The binder covers a patch of helices and neighbouring loops on a DUF503 domain-containing protein from Gammaproteobacteria. This surface mixes arginines with small nonpolar side chains and exposed backbone, and the binder is an antibody Fv. Every structure and binding outcome described here is a computational prediction, and none comes from an experiment.

Target sequence: MEPPHVGVMTLHFQVYGCETVRDKKRVFAPMRRIWGKEPDLAVAEIADQDDPGLATWSVVTTGPDPQLLQHRLQEVEKAILARIDAPILDTKVEID

Starting design: VH: EVQLVESGGGLVQPGGSLRLSCAASGFTISSYWIHWVRQAPGKGLEWIGEIRADLGVANVHEKFKDRFTISVDKAKNSAYLQMNSLRAEDTAVYYCTRQRRTPFGLLILDVWGQGTLVTVSS VL: DIQLTQSPSSLSASVGDRVTITCRASESLSDDGVNDLQWYQQKPGKAPKLLIYAADELESGVPSRFSGSGSGTDFTLTISSLQPEDFATYYCQQLYATPTFGQGTKLEIK

A model of the two together, with the target as the first chain:
Amino acid sequence: MEPPHVGVMTLHFQVYGCETVRDKKRVFAPMRRIWGKEPDLAVAEIADQDDPGLATWSVVTTGPDPQLLQHRLQEVEKAILARIDAPILDTKVEID
Amino acid sequence: EVQLVESGGGLVQPGGSLRLSCAASGFTISSYWIHWVRQAPGKGLEWIGEIRADLGVANVHEKFKDRFTISVDKAKNSAYLQMNSLRAEDTAVYYCTRQRRTPFGLLILDVWGQGTLVTVSS
Amino acid sequence: DIQLTQSPSSLSASVGDRVTITCRASESLSDDGVNDLQWYQQKPGKAPKLLIYAADELESGVPSRFSGSGSGTDFTLTISSLQPEDFATYYCQQLYATPTFGQGTKLEIK
């Protein structure tokens, strides 16, 4: 029996125009509202929670085919870019 | 004065194609998101898609994504809606609108063009 | 997608009347006390015009006779003293998730 593959995408954002952490949380609310509702995805803010100028988010998926996981995460990244009002500084994808 | 102006509407036969333009003035389009919304005669408003103009990254509703494409030309300060394989039910006034972030961190559609009519008829 | 259902579909009223229009969302539009619900006015042959955002915040330049209230799934637009220029169709709208609009409420002045 072969173990499943896991894909982890880490997104680092610069956030502009937010005075408070509460302002920042509203900018990123679509992360949970949209992708956090997808049955194949787990989505969480993993760092910089108390900094209104930065955000670090993780998107995790699993499956039997690493190429399909790569493609899934690439499509999710594009959708995030099209919706989240903050520039991405860096995206890291790891599949094991 | 902040303004959006749609153009390119007209009469087209079923199966045809049409490209709509959304020209922005009074602001730089690359600082904003642009949305496309349509309204069939006597009907309500229907969202088509959005584009982040600085990166040219679009999100089109799944209902339309096989036939409609959204793009931007930053040099012309304009966004576009490419419509292919048009059907009679695509007859509508097509609006572009600008997304702005409010002080509460919510997103709103604050500036609308006057619309351009697309009629799909044989 | 989140459905927005407006009530009534149409109504007639006289100048000076108090008018209310409701919008019900198929799921909550609230995060941390902030509601993602907008109201638009559209006159015949014209583009929609934003009236209210965040359920109860009046957009700049909109007359104070317009107000919004509600939270979660149930929202109301109120016109406190109807004027002749308020003849229009009114739409609620959300950007909480994939954007959607209510079906509209047509307001006719008697």

Numbering runs sequentially along each chain and follows no antibody scheme. Binder residues carry the label VH or VL, and unlabelled residues belong to the target.

At the start, VH covers the stretch from K78 to A86 and reaches Y16 and R26 with CDR-H3. VL faces R22, R26, R33, K37 and R83. Each variant is built on the current lead, initially the starting design, and replaces it only by ranking better.

## Variant 1: CDR-H3 and CDR-L3

With VH R101I, VH F104R and VL Y96F, the design ranks far worse. No reliable complex emerges, so only the old contacts can guide us. VH R101 forms a salt bridge with D85 and a hydrogen bond to the Y16 backbone, and an isoleucine side chain can do neither. VH F104R adds positive charge near R26, while VL Y96F removes a hydroxyl from the ring lying against R33. Any of these could contribute.

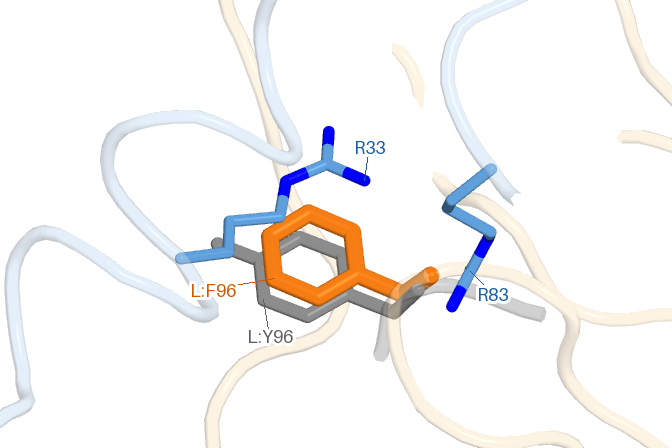
VL Y96F is overlaid on the earlier design's pose near R33 and R83, with the old side chain gray, the new one orange and target residues blue. Dashes in these pictures mark polar contacts in a single prediction; the discussion ignores those that don't recur across predictions.

## Variant 2: CDR-H1

VH W33T makes predicted binding much stronger. The tryptophan rests against A82 and D85 and hydrogen bonds to the A82 backbone, whereas threonine only grazes A82. Elsewhere, VH R52 gains a hydrogen bond to the I84 backbone, and VH F104 loses its backbone bond to R26. Removing the bulky ring may let the target loop settle against VH R52. This variant becomes the current lead.

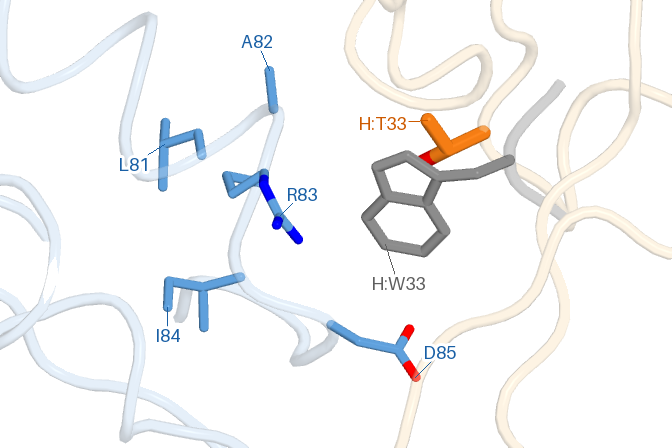
VH W33T is shown beside target residues L81 to D85.

## Variant 3: CDR-H3 and CDR-L1

The combination of VH R101V, VL E27W and VL D31Q is predicted to bind far more weakly. Its pose is uncertain. In the current lead these positions form salt bridges with D85, K37 and R33, respectively. All the replacements are neutral, so lost charge pairing is a plausible cause.

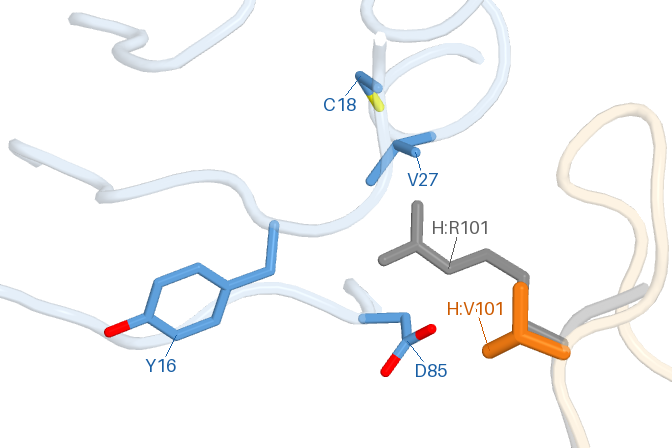
VH R101V is overlaid on the earlier design's pose near Y16, C18, V27 and D85.

## Variant 4: CDR-H3, CDR-L1 and CDR-L3

VH R101K, VL G33P and VL T98D together rank much worse, with no dependable pose. Lysine keeps the charge that pairs with D85, but lacks arginine's broad hydrogen-bonding head for also holding the Y16 backbone. VL G33 has no consistent target contact, though proline could distort its loop, and VL T98D puts a charge near nonpolar I34. These effects cannot be separated.

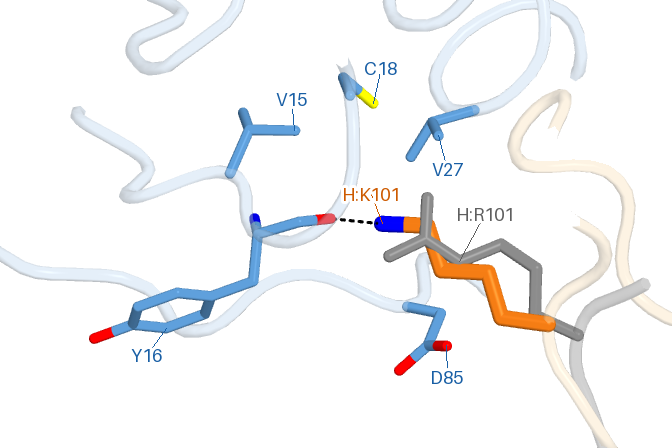
VH R101K is shown with Y16, C18, V27 and D85.

## Variant 5: CDR-L1

After VL V34I, predicted binding is essentially unchanged. Valine and isoleucine both lie against R26, and the extra carbon brings no apparent benefit. The current lead keeps valine.

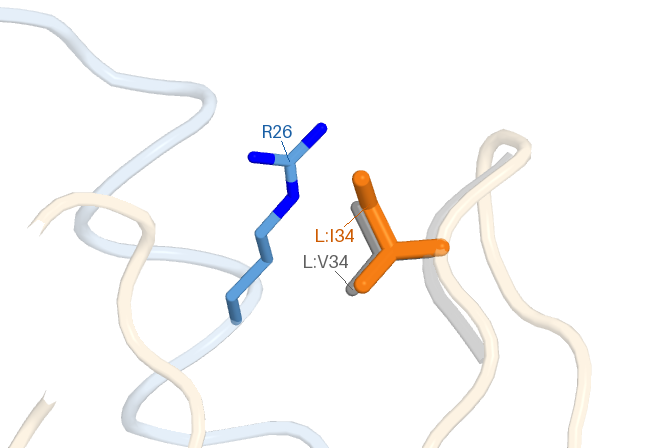
VL V34I is shown next to R26.

## Variant 6: CDR-H1 and CDR-H2

Predicted binding is far weaker with VH T33Y, VH R52H and VH L55R. The complex cannot be placed with confidence. Histidine is probably too short to reproduce the hydrogen bonds from VH R52 to the backbone of L81, I84 and A86. Tyrosine restores bulk at VH 33, and VH L55R puts a charge where leucine meets L81.

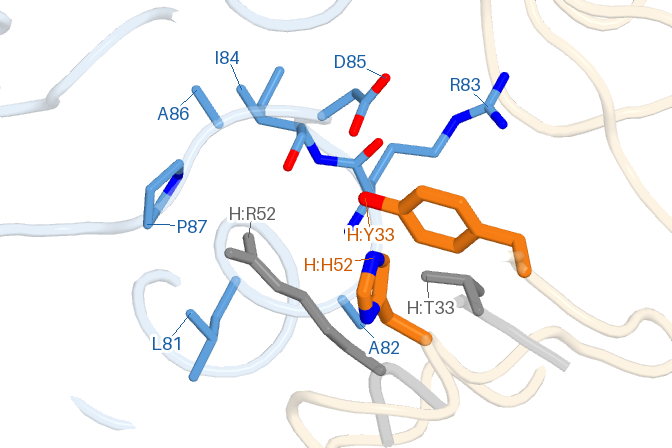
VH T33Y and VH R52H are shown with target residues L81 to P87.

## Variant 7: CDR-L1

VL V34A ranks about the same as the current lead, which stays in place. Alanine keeps only a faint contact with R26. Since neither a larger nor a smaller side chain matters much here, this contact seems to contribute little.

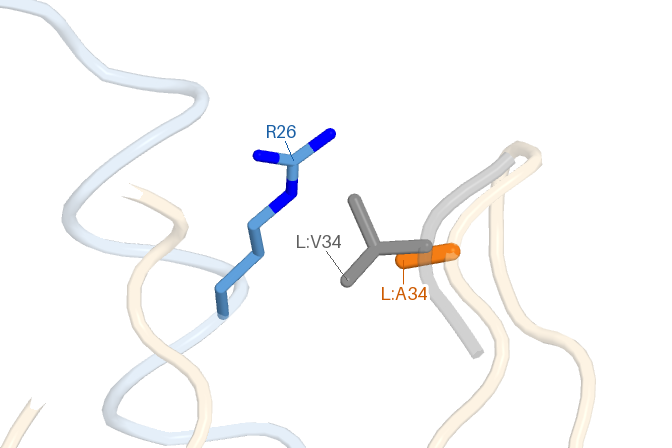
VL V34A is shown next to R26.

## Variant 8: CDR-L3

The single substitution VL L95G is predicted to bind much more weakly. The backbone hydrogen bond from this position to R83 survives, and VH F104 even gains contact with R26, so the contacts do not explain the drop. One possibility is that glycine leaves CDR-L3 too flexible or poorly supported.

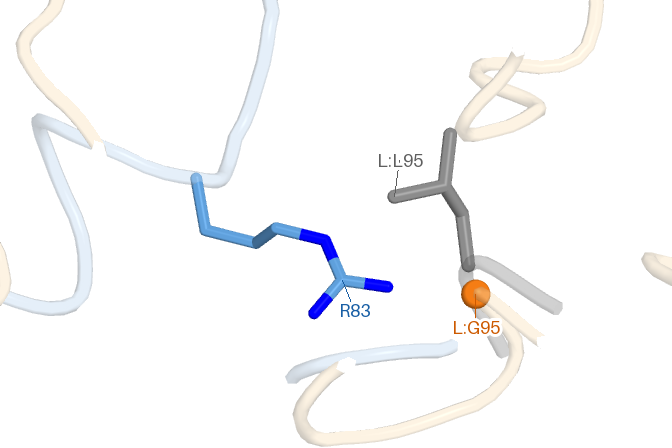
VL L95G is shown beside R83.

## Variant 9: CDR-H2, CDR-H3 and CDR-L3

A design carrying VH R52V, VH L107R and VL L95A ranks far worse. It has no trustworthy pose. A valine side chain cannot donate the hydrogen bonds that VH R52 makes to the target backbone. The other substitutions alter the leucine resting on D85 and shrink the residue whose backbone holds R83, so the cause remains open.

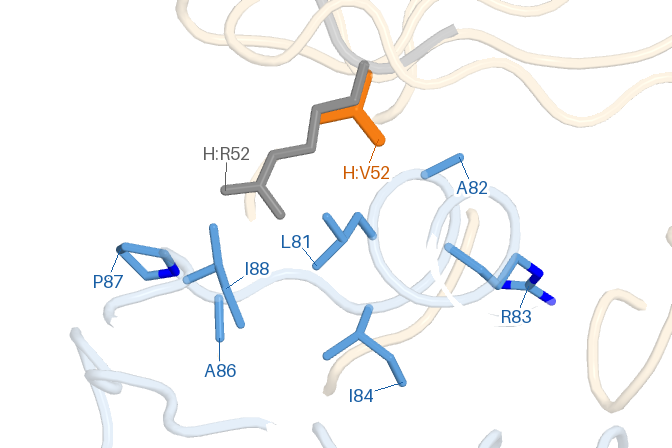
VH R52V is overlaid on the earlier design's pose near L81, I84, A86 and their neighbours.

## Variant 10: CDR-H2

VH E50F, VH V57I and VH A58L leave predicted binding much weaker, and the placement of the Fv becomes uncertain. In the current lead, VH E50 meets A82 and R83, VH V57 meets L81 and A82, and VH A58 skims K78 and A82. Enlarging all of them may crowd this helix, and the negative charge beside R83 also disappears.

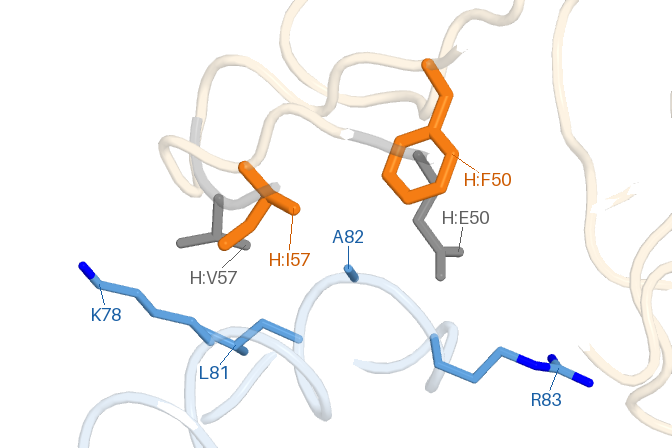
VH V57I and VH E50F are shown with K78, L81, A82 and R83.

## Variant 11: CDR-H3 and CDR-L1

With VH R101F, VH F104E and VL E27Y, the Fv is predicted to bind far more weakly. No convincing complex forms. The aromatic replacements cannot make the salt bridges to D85 and K37. Glutamate at VH 104 could in principle pair with R26, but any such benefit does not rescue the combination.

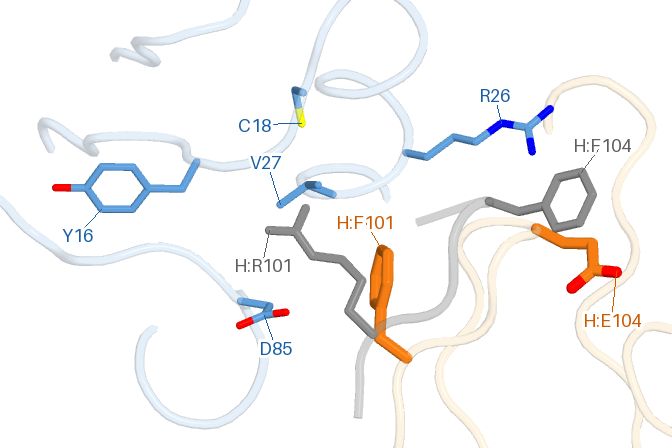
VH R101F and VH F104E are shown with Y16, C18, R26, V27 and D85.

## Variant 12: CDR-H3 and CDR-L1

Combining VH R101T, VH L107I and VL D31M gives a design that ranks much worse, again without a reliable pose. The charged partners of D85 and R33 are both removed, and the side chain against D85 at VH 107 changes shape. Every variant lacking VH R101 has fared badly, which suggests that it matters, although each also carries other substitutions.

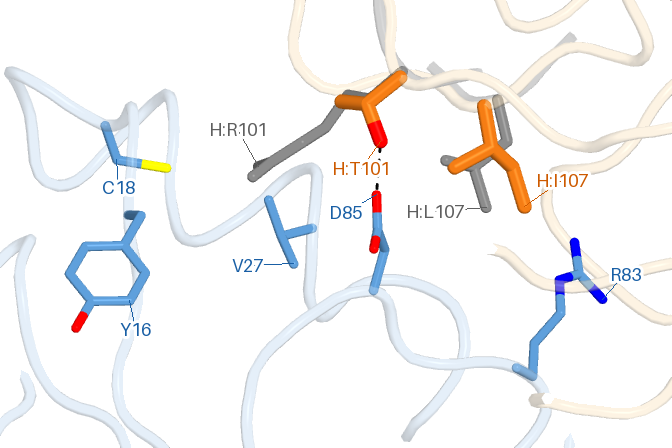
VH R101T and VH L107I are shown with Y16, C18, V27, R83 and D85.

## Variant 13: CDR-H2

On its own, VH E50F ranks worse. Phenylalanine still contacts A82 and R83, but the VL A97 backbone loses its hydrogen bond to R83 and VH N59 loses contact with A79. A new salt bridge from VL D36 to R33 does not make up the difference. The surroundings of R83 appear to suit an acid better than a large ring. The drop is smaller than in variant 10, so the other substitutions there probably add to the loss.

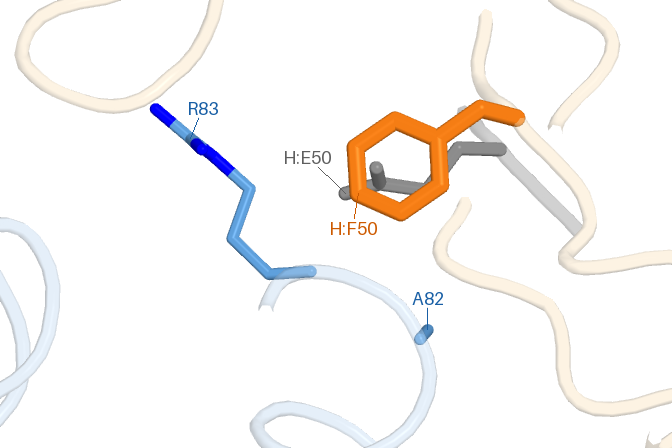
VH E50F is shown beside A82 and R83.

## Variant 14: CDR-H1, CDR-H3 and CDR-L3

VH Y32S, VH F104L and VL A97T together are predicted to bind more tightly. Threonine keeps the backbone hydrogen bond to R83 and adds contact with R33 and I34, which alanine lacks. VH 32 has no consistent target contact before or after, and VH 104 remains at the fringe of R26. Nearby in the interface, VH V57 trades contact with L81 for K78. The threonine offers the most visible explanation, but it is not tested alone. All three substitutions pass into the current lead.

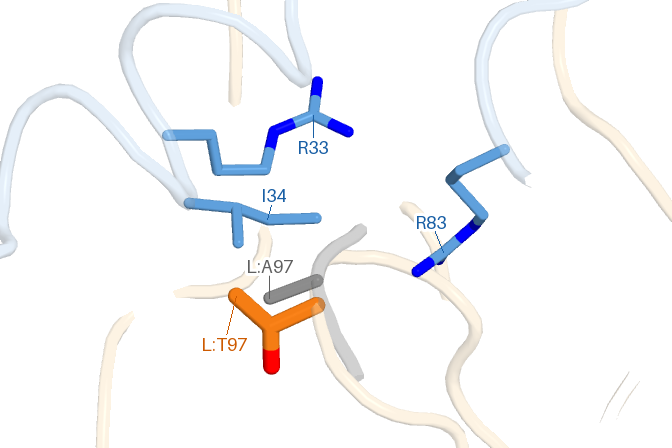
VL A97T is shown with R33, I34 and R83.

## Variant 15: CDR-H1 and CDR-L3

Predicted binding is weaker with VH T33D, VL T97L and VL T98S. Leucine retains the R33 contact and the backbone bond to R83, but loses I34. The other positions keep only their marginal contacts, VH 33 with A82 and VL 98 with R83. The cost may come from losing I34, or from placing an aspartate near the target's own D85.

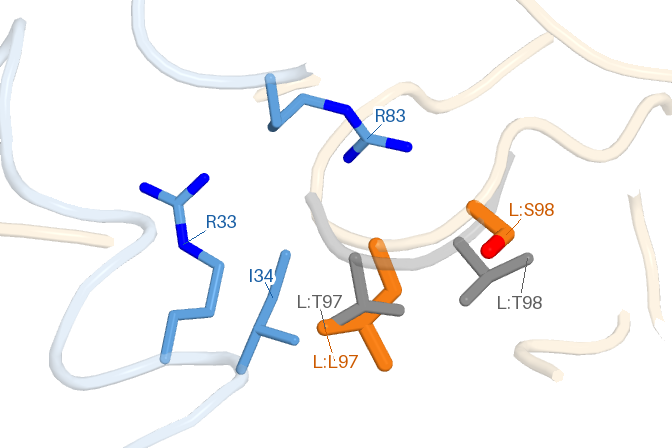
VL T97L and VL T98S are shown with R33, I34 and R83.

## Variant 16: CDR-H1, CDR-H2 and CDR-L3

VH S30I, VH V57I and VL T97I leave the ranking about level, and none is kept. Isoleucine at VL 97 holds I34 and the backbone bond to R83, but gives up R33. VH I57 adds L81 and A82 to its contact with K78, while VH 30 stays clear of the target. Gains and losses may cancel. Like threonine, isoleucine branches at its first side-chain carbon, a shape that may help it meet I34.

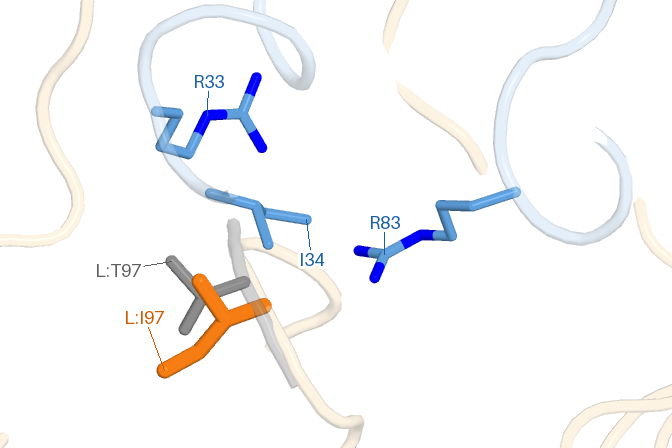
VL T97I is shown with R33, I34 and R83.

## Variant 17: CDR-H3 and CDR-L3

With VH G105F, VL L95N and VL T98I, predicted binding is stronger. Glycine at VH 105 has no consistent target contact, whereas phenylalanine nestles against G17, C18, D23, R26 and V27. VL N95 hydrogen bonds to R83, where leucine did so through its backbone, and VL I98 only brushes R83, as threonine did. VL D32 also gains a hydrogen bond from its backbone to R26. Burying the new ring is an attractive explanation, though the credit belongs to the set. This variant becomes the current lead.

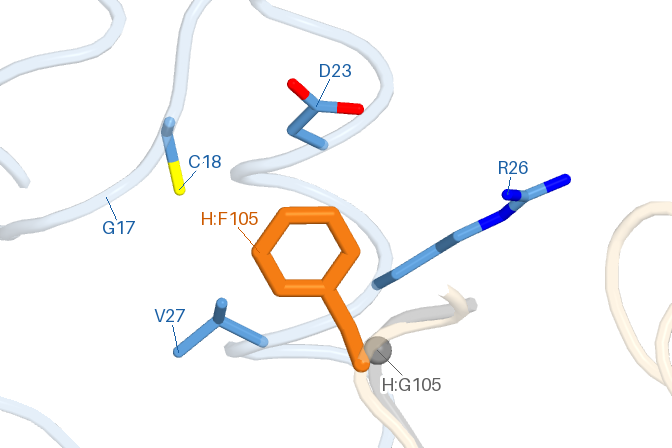
VH G105F is shown with G17, C18, D23, R26 and V27.

## The resulting design

Variant 17 is the best design overall. It ranks far better than the start, and its interface is predicted with confidence. It carries Y32S, W33T, F104L and G105F in VH, and L95N, A97T and T98I in VL.

Final design: VH: EVQLVESGGGLVQPGGSLRLSCAASGFTISSSTIHWVRQAPGKGLEWIGEIRADLGVANVHEKFKDRFTISVDKAKNSAYLQMNSLRAEDTAVYYCTRQRRTPLFLLILDVWGQGTLVTVSS VL: DIQLTQSPSSLSASVGDRVTITCRASESLSDDGVNDLQWYQQKPGKAPKLLIYAADELESGVPSRFSGSGSGTDFTLTISSLQPEDFATYYCQQNYTIPTFGQGTKLEIK

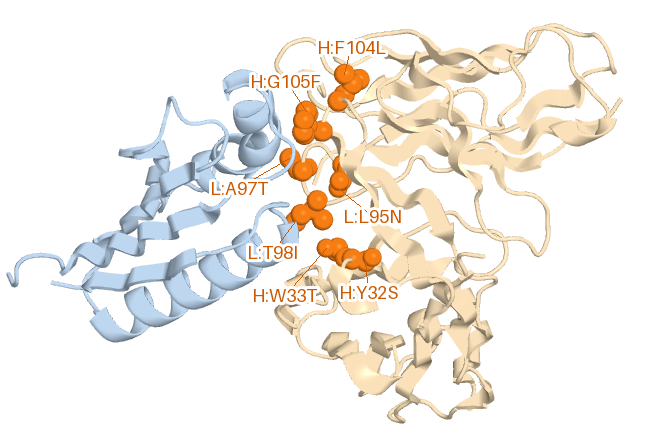
The whole final complex is shown with the target pale blue, the binder pale orange and the side chains that differ from the start as orange spheres.

## What this target wants from a binder

The predictions favor arginines that reach the target's loops. VH R52 bonds to the backbone of L81, I84 and A86, and VH R101 engages Y16 and D85. The target's own arginines are met by acids: VH E50 pairs with R83, VL D31 with R33, and VL D32 with R22 and R26. CDR-L3 adds hydrogen bonds to R83 from VL N95 and the VL T97 backbone.

Around these polar contacts, the predictions favor a modest side chain such as threonine at VH 33, the only improvement traced to a single substitution. An aromatic ring at VH 105 and a small branched residue against R33 and I34 at VL 97 are also favored, though only as parts of combinations. VL 34 tolerates alanine, valine or isoleucine.

The clearest things to avoid are tryptophan at VH 33, phenylalanine at VH 50 and glycine at VL 95. Replacing VH R52 or VH R101 also looks risky, since every combination that does so is predicted to bind far more weakly.